Interviewer: The target is glutaredoxin from Atlauavirus: MYTLYSKLNCSHCKAIENVFDLKNIPYTKKTLGLDFTKVEFMEQFGRTTFPRVVSNEGVVLGGASETVKILKEQGIL

The starting antibody Fv is: VH: QVQLVQSGSEVKKPGASVTVSCKASGYTFTKRGIHWVRQAPGQGLEWIGWILPSNGETNYGQKFEDRVSMTRETSISTAYMELRSLRSDDTAVYYCLTLIFSDDSFNAYWGQGTLVTVSS VL: DIQMTQSPSTLSASVGDRVTITCRASQTIYYAVAWYQQKPGKAPNILIYKVSNLINGVPARFSGGGSGTEFTLTISGLQPDDFATYYCQQLYSTHITFGQGTKVEIK

Predicted complex (target, then binder):
Amino acid sequence: MYTLYSKLNCSHCKAIENVFDLKNIPYTKKTLGLDFTKVEFMEQFGRTTFPRVVSNEGVVLGGASETVKILKEQGIL
Amino acid sequence: QVQLVQSGSEVKKPGASVTVSCKASGYTFTKRGIHWVRQAPGQGLEWIGWILPSNGETNYGQKFEDRVSMTRETSISTAYMELRSLRSDDTAVYYCLTLIFSDDSFNAYWGQGTLVTVSS
Amino acid sequence: DIQMTQSPSTLSASVGDRVTITCRASQTIYYAVAWYQQKPGKAPNILIYKVSNLINGVPARFSGGGSGTEFTLTISGLQPDDFATYYCQQLYSTHITFGQGTKVEIK
């Protein structure tokens, strides 16, 4: 189970969402302003961009491209 | 018992610099950002910036980017805000604050404030 | 930067009154708002986080509402301890900003 930290109007967020949906990878989506604040995001991830993907073990995989790369290497994709 | 204790009041001349310190206790200093906020006499609250103590990353308000530096010393759980090229409209009470949150709780803890007076 | 506009600037009320303070954001911030109370000579205290989540220890007479661009702080049954200045704050962007404040005065 992954956690996707996203925002509205974010093409990379939608791209990784689509990958997860198409491959039936279970995830929870959290959306800026609805589920968390920018302060919460900065404290968890530092100065960075959306999306951020976190594994069930709490490991930050990165953004959309980094996540796809890691999951391919792990044989999940 | 989260507590933020700030350094004492300062009187400065225009063109000088000031540094305000903020010593944190009662939580893991490196796990939470420190925000700096000021309040001019009779005025509202104005956000200056933020530092993440674990790695020293900062975000400054646009108004302050050219004049402010935020640092920390993790070994003594202390954050610092330096404001340079002071002018009379920098006279204000300066606060540090931290936000402590979990899945089902939230709080904001403020320092007691530091009055900085800029006068010739 | 996201502008936060409070109204009214000053509000006169009596003990027991129901008062409402409004805060308007210059763009949608969804639920990313906090409310603070400040008494003269003291640092602000947070009352509410993310629209309606009451901070532990804050009296139940305080409540929050709204979403998107319009937010409210309501005090139902105003007490002597509630005469203070109230600020909203947006938490949606990196450069967090405050409203200009609302002073609640005894009538």

Where do they meet?

Designer: The site spans target loop residues Leu8, Leu32 to Thr37, Gly46 and Arg47, and helical Lys38, Val39, Glu40, Met42 and Glu43. All structures and binding effects here are computed, not measured. Numbering runs sequentially along each chain; binder residues carry VH or VL, and unprefixed residues are the target's.

Interviewer: What does VH p.Gly33Tyr do?

Designer: This CDR-H1 glycine hydrogen-bonds through its backbone to target Glu43. Predicted affinity falls sharply. The mutant has no reliable pose, so crowding by the ring is only a guess.

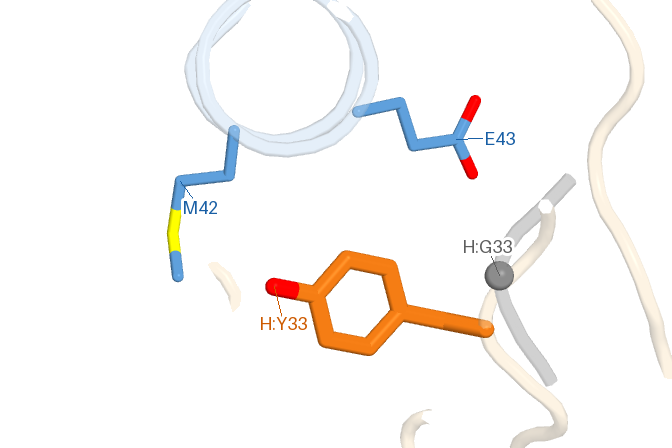
VH p.Gly33Tyr beside target Met42 and Glu43, with the old residue gray, the new orange and the target blue. Here and below, any dashes link polar atoms that lie close in one sampled model; a bond that most other predictions lack is treated as absent in the text.

Interviewer: And VH p.Glu57Asp + VL p.Tyr31Ile?

Designer: The CDR-H2 glutamate lies against Arg47 and hydrogen-bonds to its backbone; the CDR-L1 tyrosine pairs backbones with Gly33 and touches Leu34. Predicted binding is improved, making this the parent, the best design so far, on which mutants are built. Those contacts persist, VH Trp50 reaches Gly46, and VH Arg32 loses its salt bridge to Glu43. Smaller side chains may fit better, though neither mutation is isolated.

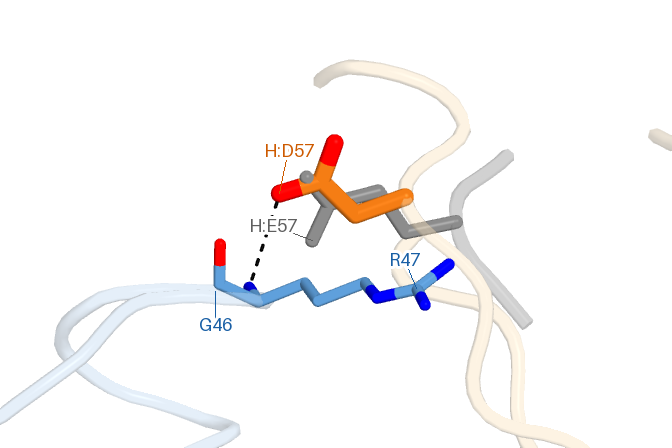
VH p.Glu57Asp with target Gly46 and Arg47.

Interviewer: What about VH p.Arg32Asn + VH p.Thr58Ala?

Designer: The CDR-H1 arginine now only grazes Glu43, as the CDR-H2 threonine does Arg47. Predicted affinity is lower. The asparagine still grazes Glu43 and the alanine's backbone bonds to Arg47, so contacts explain little. Losing positive charge near the glutamate may matter.

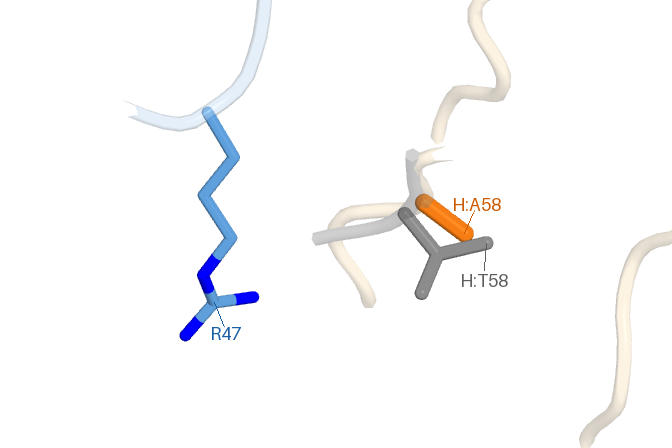
VH p.Thr58Ala with target Arg47.

Interviewer: How does VL p.Ala32Met fare?

Designer: This CDR-L1 alanine hardly reaches Gly33 and Thr37. Predicted affinity rises, and the mutant becomes the parent. Methionine lies along the target loop from Gly33 to Thr37, its flexible chain probably filling space that alanine leaves empty. Elsewhere, VH Arg32 regains its salt bridge and VH Leu52 meets Glu43, while VH Trp50 replaces VH Leu99 against Val39.

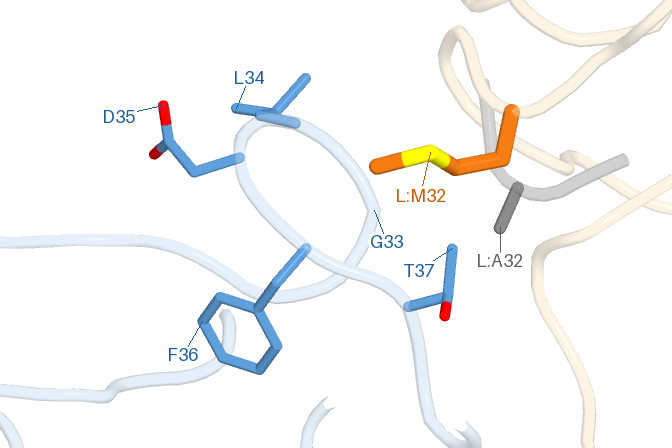
VL p.Ala32Met with target Gly33 through Thr37.

Interviewer: And VL p.Ile96Leu?

Designer: This CDR-L3 isoleucine has no lasting target contact. Predicted binding is essentially unchanged, so the parent stays. Leucine just brushes Val39, apparently too lightly to matter.

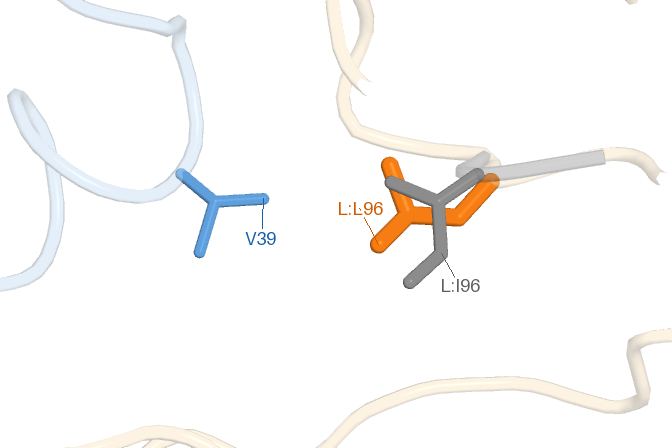
VL p.Ile96Leu with target Val39.

Interviewer: What happens with VH p.Arg32His + VL p.Tyr92Lys?

Designer: The arginine forms a salt bridge with Glu43; the CDR-L3 tyrosine covers Leu32 and Gly33 and pairs backbones with Lys38. The mutant is expected to be a much weaker binder. The backbone bond survives, but the bridge and the ring's packing disappear. Either loss could be responsible.

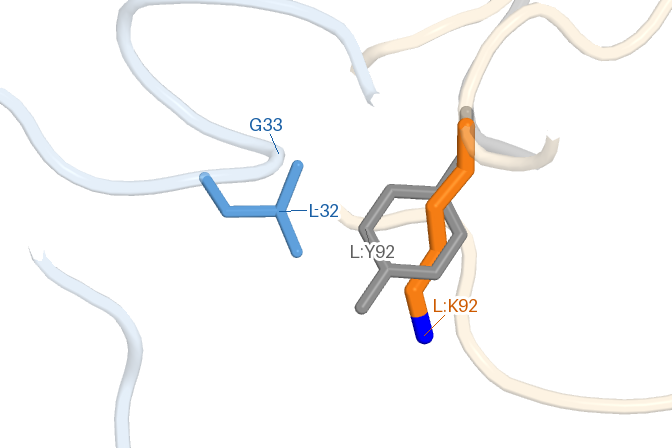
VL p.Tyr92Lys with target Leu32 and Gly33.

Interviewer: And with VH p.Asp57Gln + VL p.Lys50Ile?

Designer: The aspartate pairs with the charge of Arg47, and the CDR-L2 lysine hydrogen-bonds to the Asp35 backbone. By the model, this mutant is far less likely to bind. No dependable pose emerges, though removing both charged partners plausibly costs those interactions.

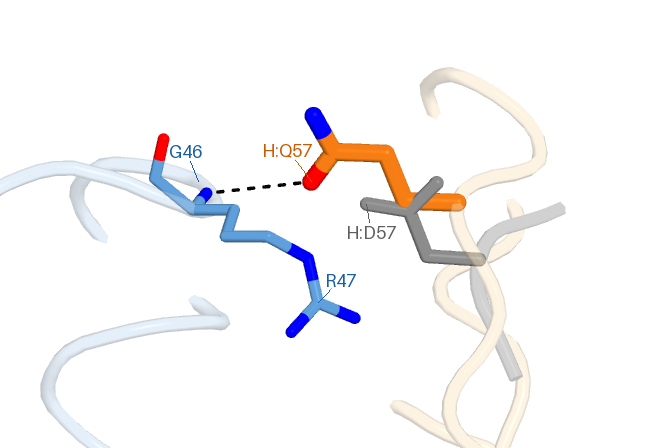
VH p.Asp57Gln with target Gly46 and Arg47.

Interviewer: What of VH p.His35Tyr + VL p.Ile31Thr?

Designer: The CDR-H1 histidine rests on Val39; the isoleucine touches Leu34 and pairs backbones with Gly33. Predicted binding is reduced. Tyrosine only skims Val39, while threonine adds a hydrogen bond to Gly33 but leaves Leu34. The polar bond seemingly cannot repay the lost packing.

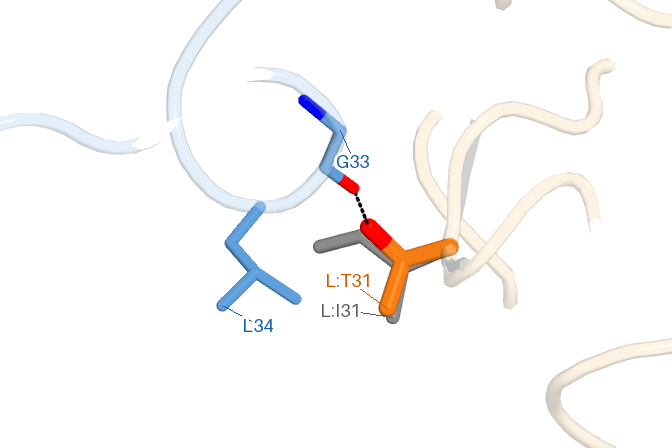
VL p.Ile31Thr with target Gly33 and Leu34.

Interviewer: How about VL p.Ile29Val?

Designer: This CDR-L1 isoleucine just grazes Gly33. Predicted affinity stays about level, and the parent is kept. Valine grazes it too, so the missing methyl group probably contributes little.

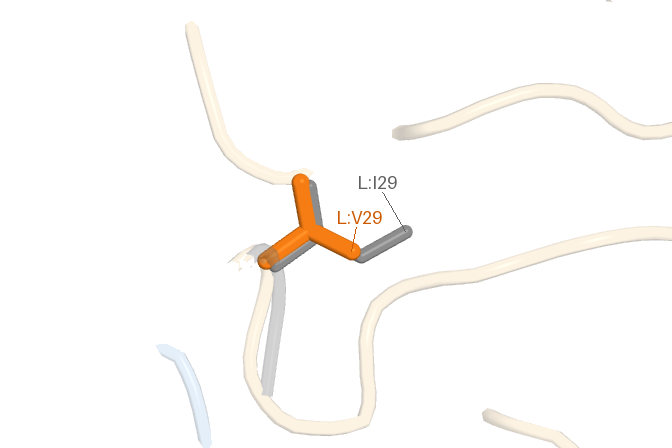
VL p.Ile29Val, with no target residue near enough to draw.

Interviewer: And VH p.Phe106Leu + VL p.Ile96Leu?

Designer: Neither the CDR-H3 phenylalanine nor the isoleucine holds a target contact. Predicted affinity is higher, and both mutations enter the parent. VL Leu96 and VH Phe101 now press on Val39 as VH His35 eases away, while VH Leu106 stays off the target. Since the VL mutation alone is neutral, the VH mutation seems to contribute indirectly, perhaps by letting the loops settle around Val39.

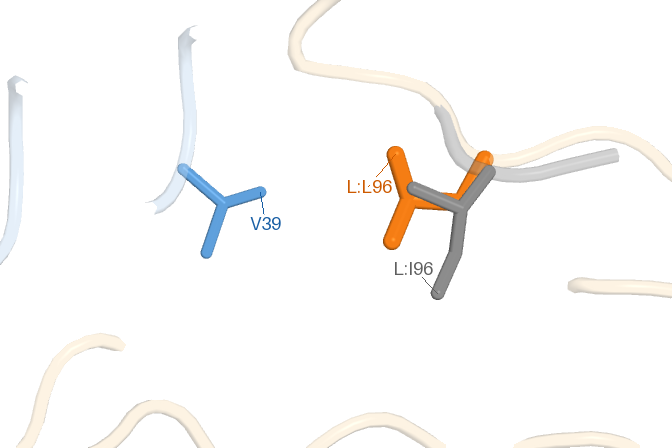
VL p.Ile96Leu with target Val39.

Interviewer: What does VH p.Pro53Ala + VL p.Thr94Leu do?

Designer: The CDR-H2 proline has no regular target contact; the CDR-L3 threonine touches Lys38. Predicted binding is about unchanged, and neither is kept. Leucine spreads across Lys38, Val39 and Met42 while alanine stays clear, so extra contacts need not bring a gain.

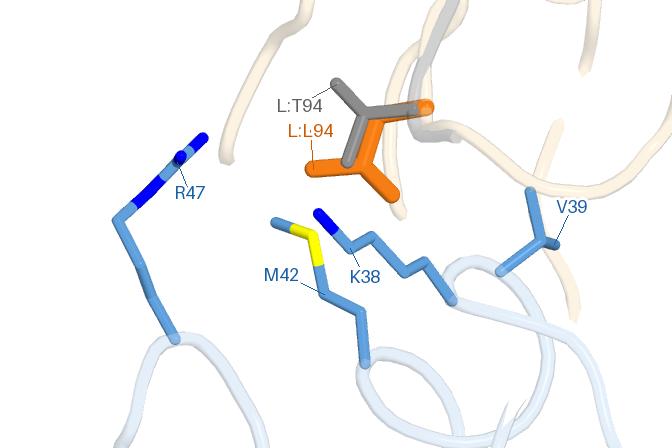
VL p.Thr94Leu with target Lys38, Val39, Met42 and Arg47.

Interviewer: And VH p.Asp103Pro + VL p.Val33Leu?

Designer: These residues, in CDR-H3 and CDR-L1, do not consistently reach the target. Predicted affinity hardly moves, leaving the parent in place. Their replacements stay clear too, which probably explains the tolerance.

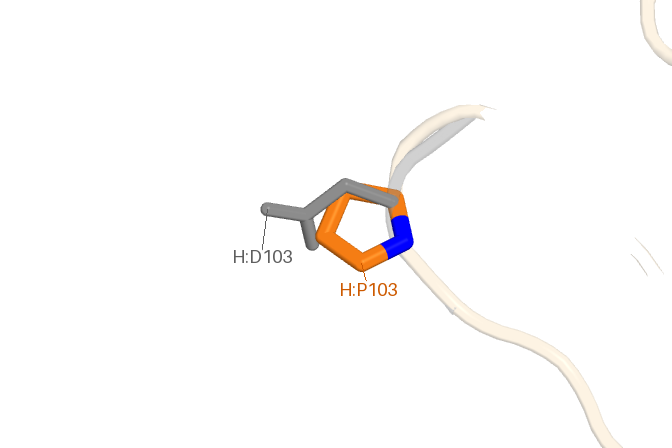
VH p.Asp103Pro, with no target residue near enough to draw.

Interviewer: How does VL p.Ile29Val fare on this parent?

Designer: The isoleucine still brushes Gly33. Predicted binding is again effectively unchanged, and the mutation is dropped. Valine has no lasting target contact, suggesting that this light touch is dispensable.

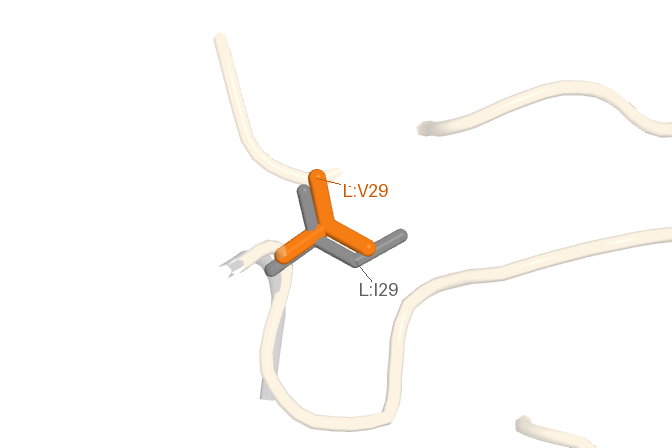
VL p.Ile29Val, with no target residue within drawing range.

Interviewer: What about VL p.Tyr49Arg + VL p.Leu91Phe?

Designer: The framework tyrosine skims Thr37 and Glu40; the CDR-L3 leucine skims Thr37 and Lys38. Predicted affinity falls steeply. Phenylalanine settles against Thr37 and arginine finds no stable partner. VL Met32 and VL Lys50 lose Asp35, and VH Phe101 loses Val39, so the new bulk or charge may displace neighbors.

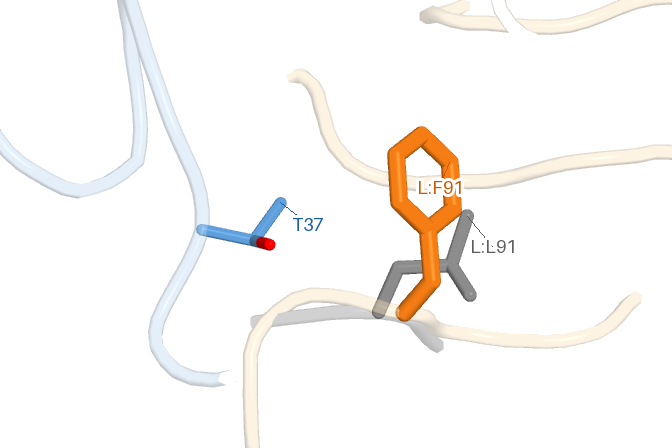
VL p.Leu91Phe with target Thr37.

Interviewer: And VH p.Thr58Gln + VL p.Tyr30Phe?

Designer: The threonine's backbone bonds to Arg47, and the CDR-L1 tyrosine covers Leu8, Gly33 and Leu34. Predicted affinity is similar, so the parent stands. These contacts all persist, presumably because one position works through its backbone and the other through its ring, with no need for the hydroxyl.

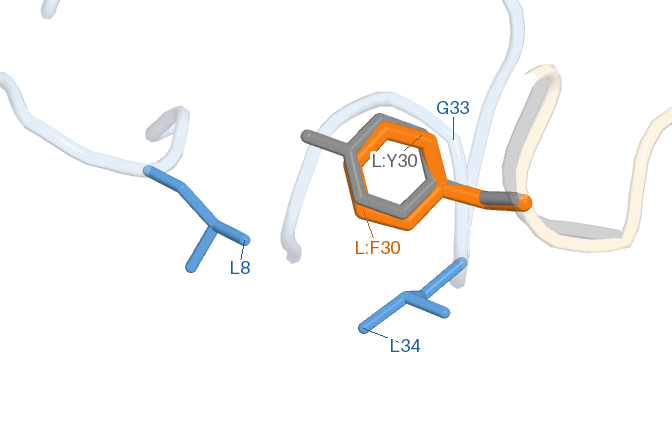
VL p.Tyr30Phe with target Leu8, Gly33 and Leu34.

Interviewer: What happens with VH p.Asp57Leu + VL p.Tyr30Asp?

Designer: The aspartate makes the Arg47 salt bridge, and the tyrosine covers that same leucine patch. Predicted binding is greatly reduced. The new leucine touches Met42 and Arg47 without pairing charges, the new aspartate keeps only Gly33, and VL Ile31 loses its backbone bond. Each replacement looks chemically mismatched, but their costs cannot be separated.

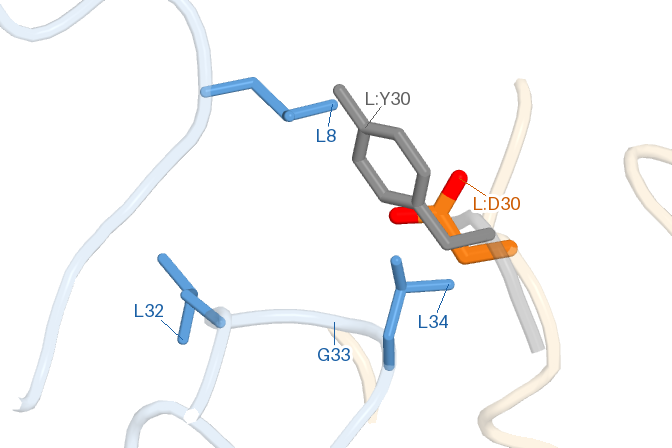
VL p.Tyr30Asp with target Leu8, Leu32, Gly33 and Leu34.

Interviewer: And with VH p.His35Ile + VL p.Tyr92Glu?

Designer: The histidine now only grazes Val39; the tyrosine covers Leu32 and Gly33 and pairs backbones with Lys38. The model makes this mutant much less likely to bind. Its pose is uncertain, but both mutants with a charge replacing this ring fare badly, hinting that its packing matters.

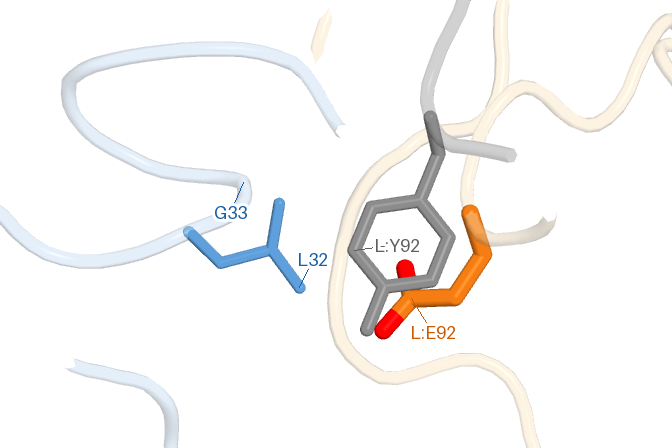
VL p.Tyr92Glu with target Leu32 and Gly33.

Interviewer: How about VH p.Phe101Trp + VL p.Ile31Ala?

Designer: The CDR-H3 phenylalanine sits on Thr37, Val39 and Glu40; the isoleucine touches Leu34 and bonds to Gly33. A weaker binder is expected. Tryptophan keeps the packing and adds a hydrogen bond to Glu40, while alanine keeps the backbone bond but loses Leu34. VL Tyr92 also loses its Lys38 bond, and VL Leu96 leaves Val39. Uncovering Leu34 may hurt, as with threonine, though the larger ring could share the blame.

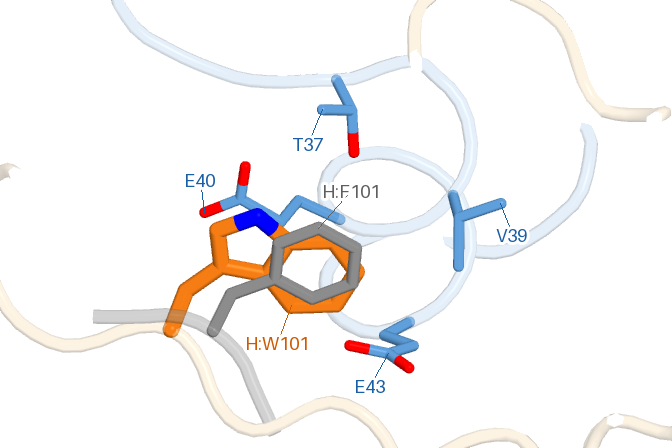
VH p.Phe101Trp with target Thr37, Val39, Glu40 and Glu43.

Interviewer: Which design is best overall?

Designer: It carries VH p.Glu57Asp + VH p.Phe106Leu + VL p.Tyr31Ile + VL p.Ala32Met + VL p.Ile96Leu. Its predicted affinity is far higher than the starting design's, with a confidently modelled interface. Its sequence is: VH: QVQLVQSGSEVKKPGASVTVSCKASGYTFTKRGIHWVRQAPGQGLEWIGWILPSNGDTNYGQKFEDRVSMTRETSISTAYMELRSLRSDDTAVYYCLTLIFSDDSLNAYWGQGTLVTVSS VL: DIQMTQSPSTLSASVGDRVTITCRASQTIYIMVAWYQQKPGKAPNILIYKVSNLINGVPARFSGGGSGTEFTLTISGLQPDDFATYYCQQLYSTHLTFGQGTKVEIK

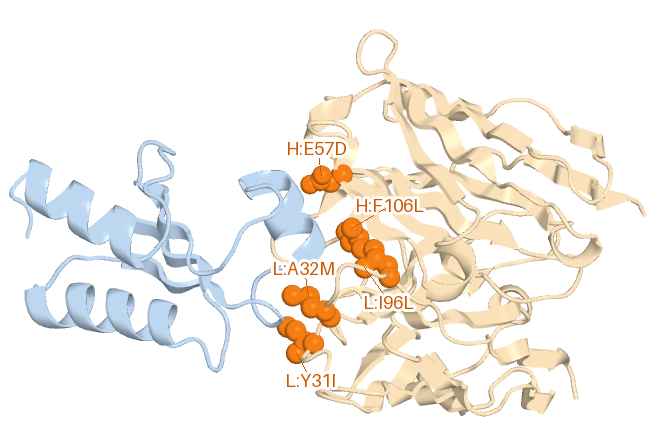
The final complex, with the target pale blue, the binder pale orange and side chains that differ from the start as orange spheres.

Interviewer: What does this target want from a binder?

Designer: The predictions favor nonpolar cover for the target loop from Leu32 to Thr37. Methionine at VL 32 has the clearest support, alongside an aromatic ring at VL 30, isoleucine at VL 31 and tyrosine at VL 92. Around target Val39, the favored design uses VH Trp50, VH Phe101 and VL Leu96, with VH Leu106 perhaps helping indirectly. Its polar partners are VH Arg32 for Glu43, VH Asp57 for Arg47 and VL Lys50 for the Asp35 backbone.

They disfavor tyrosine in place of VH Gly33. Paired mutations, which assign blame less certainly, also argue against charges at VL 30 or 92, small residues at VL 31, removing those charged partners, and combining arginine at VL 49 with phenylalanine at VL 91.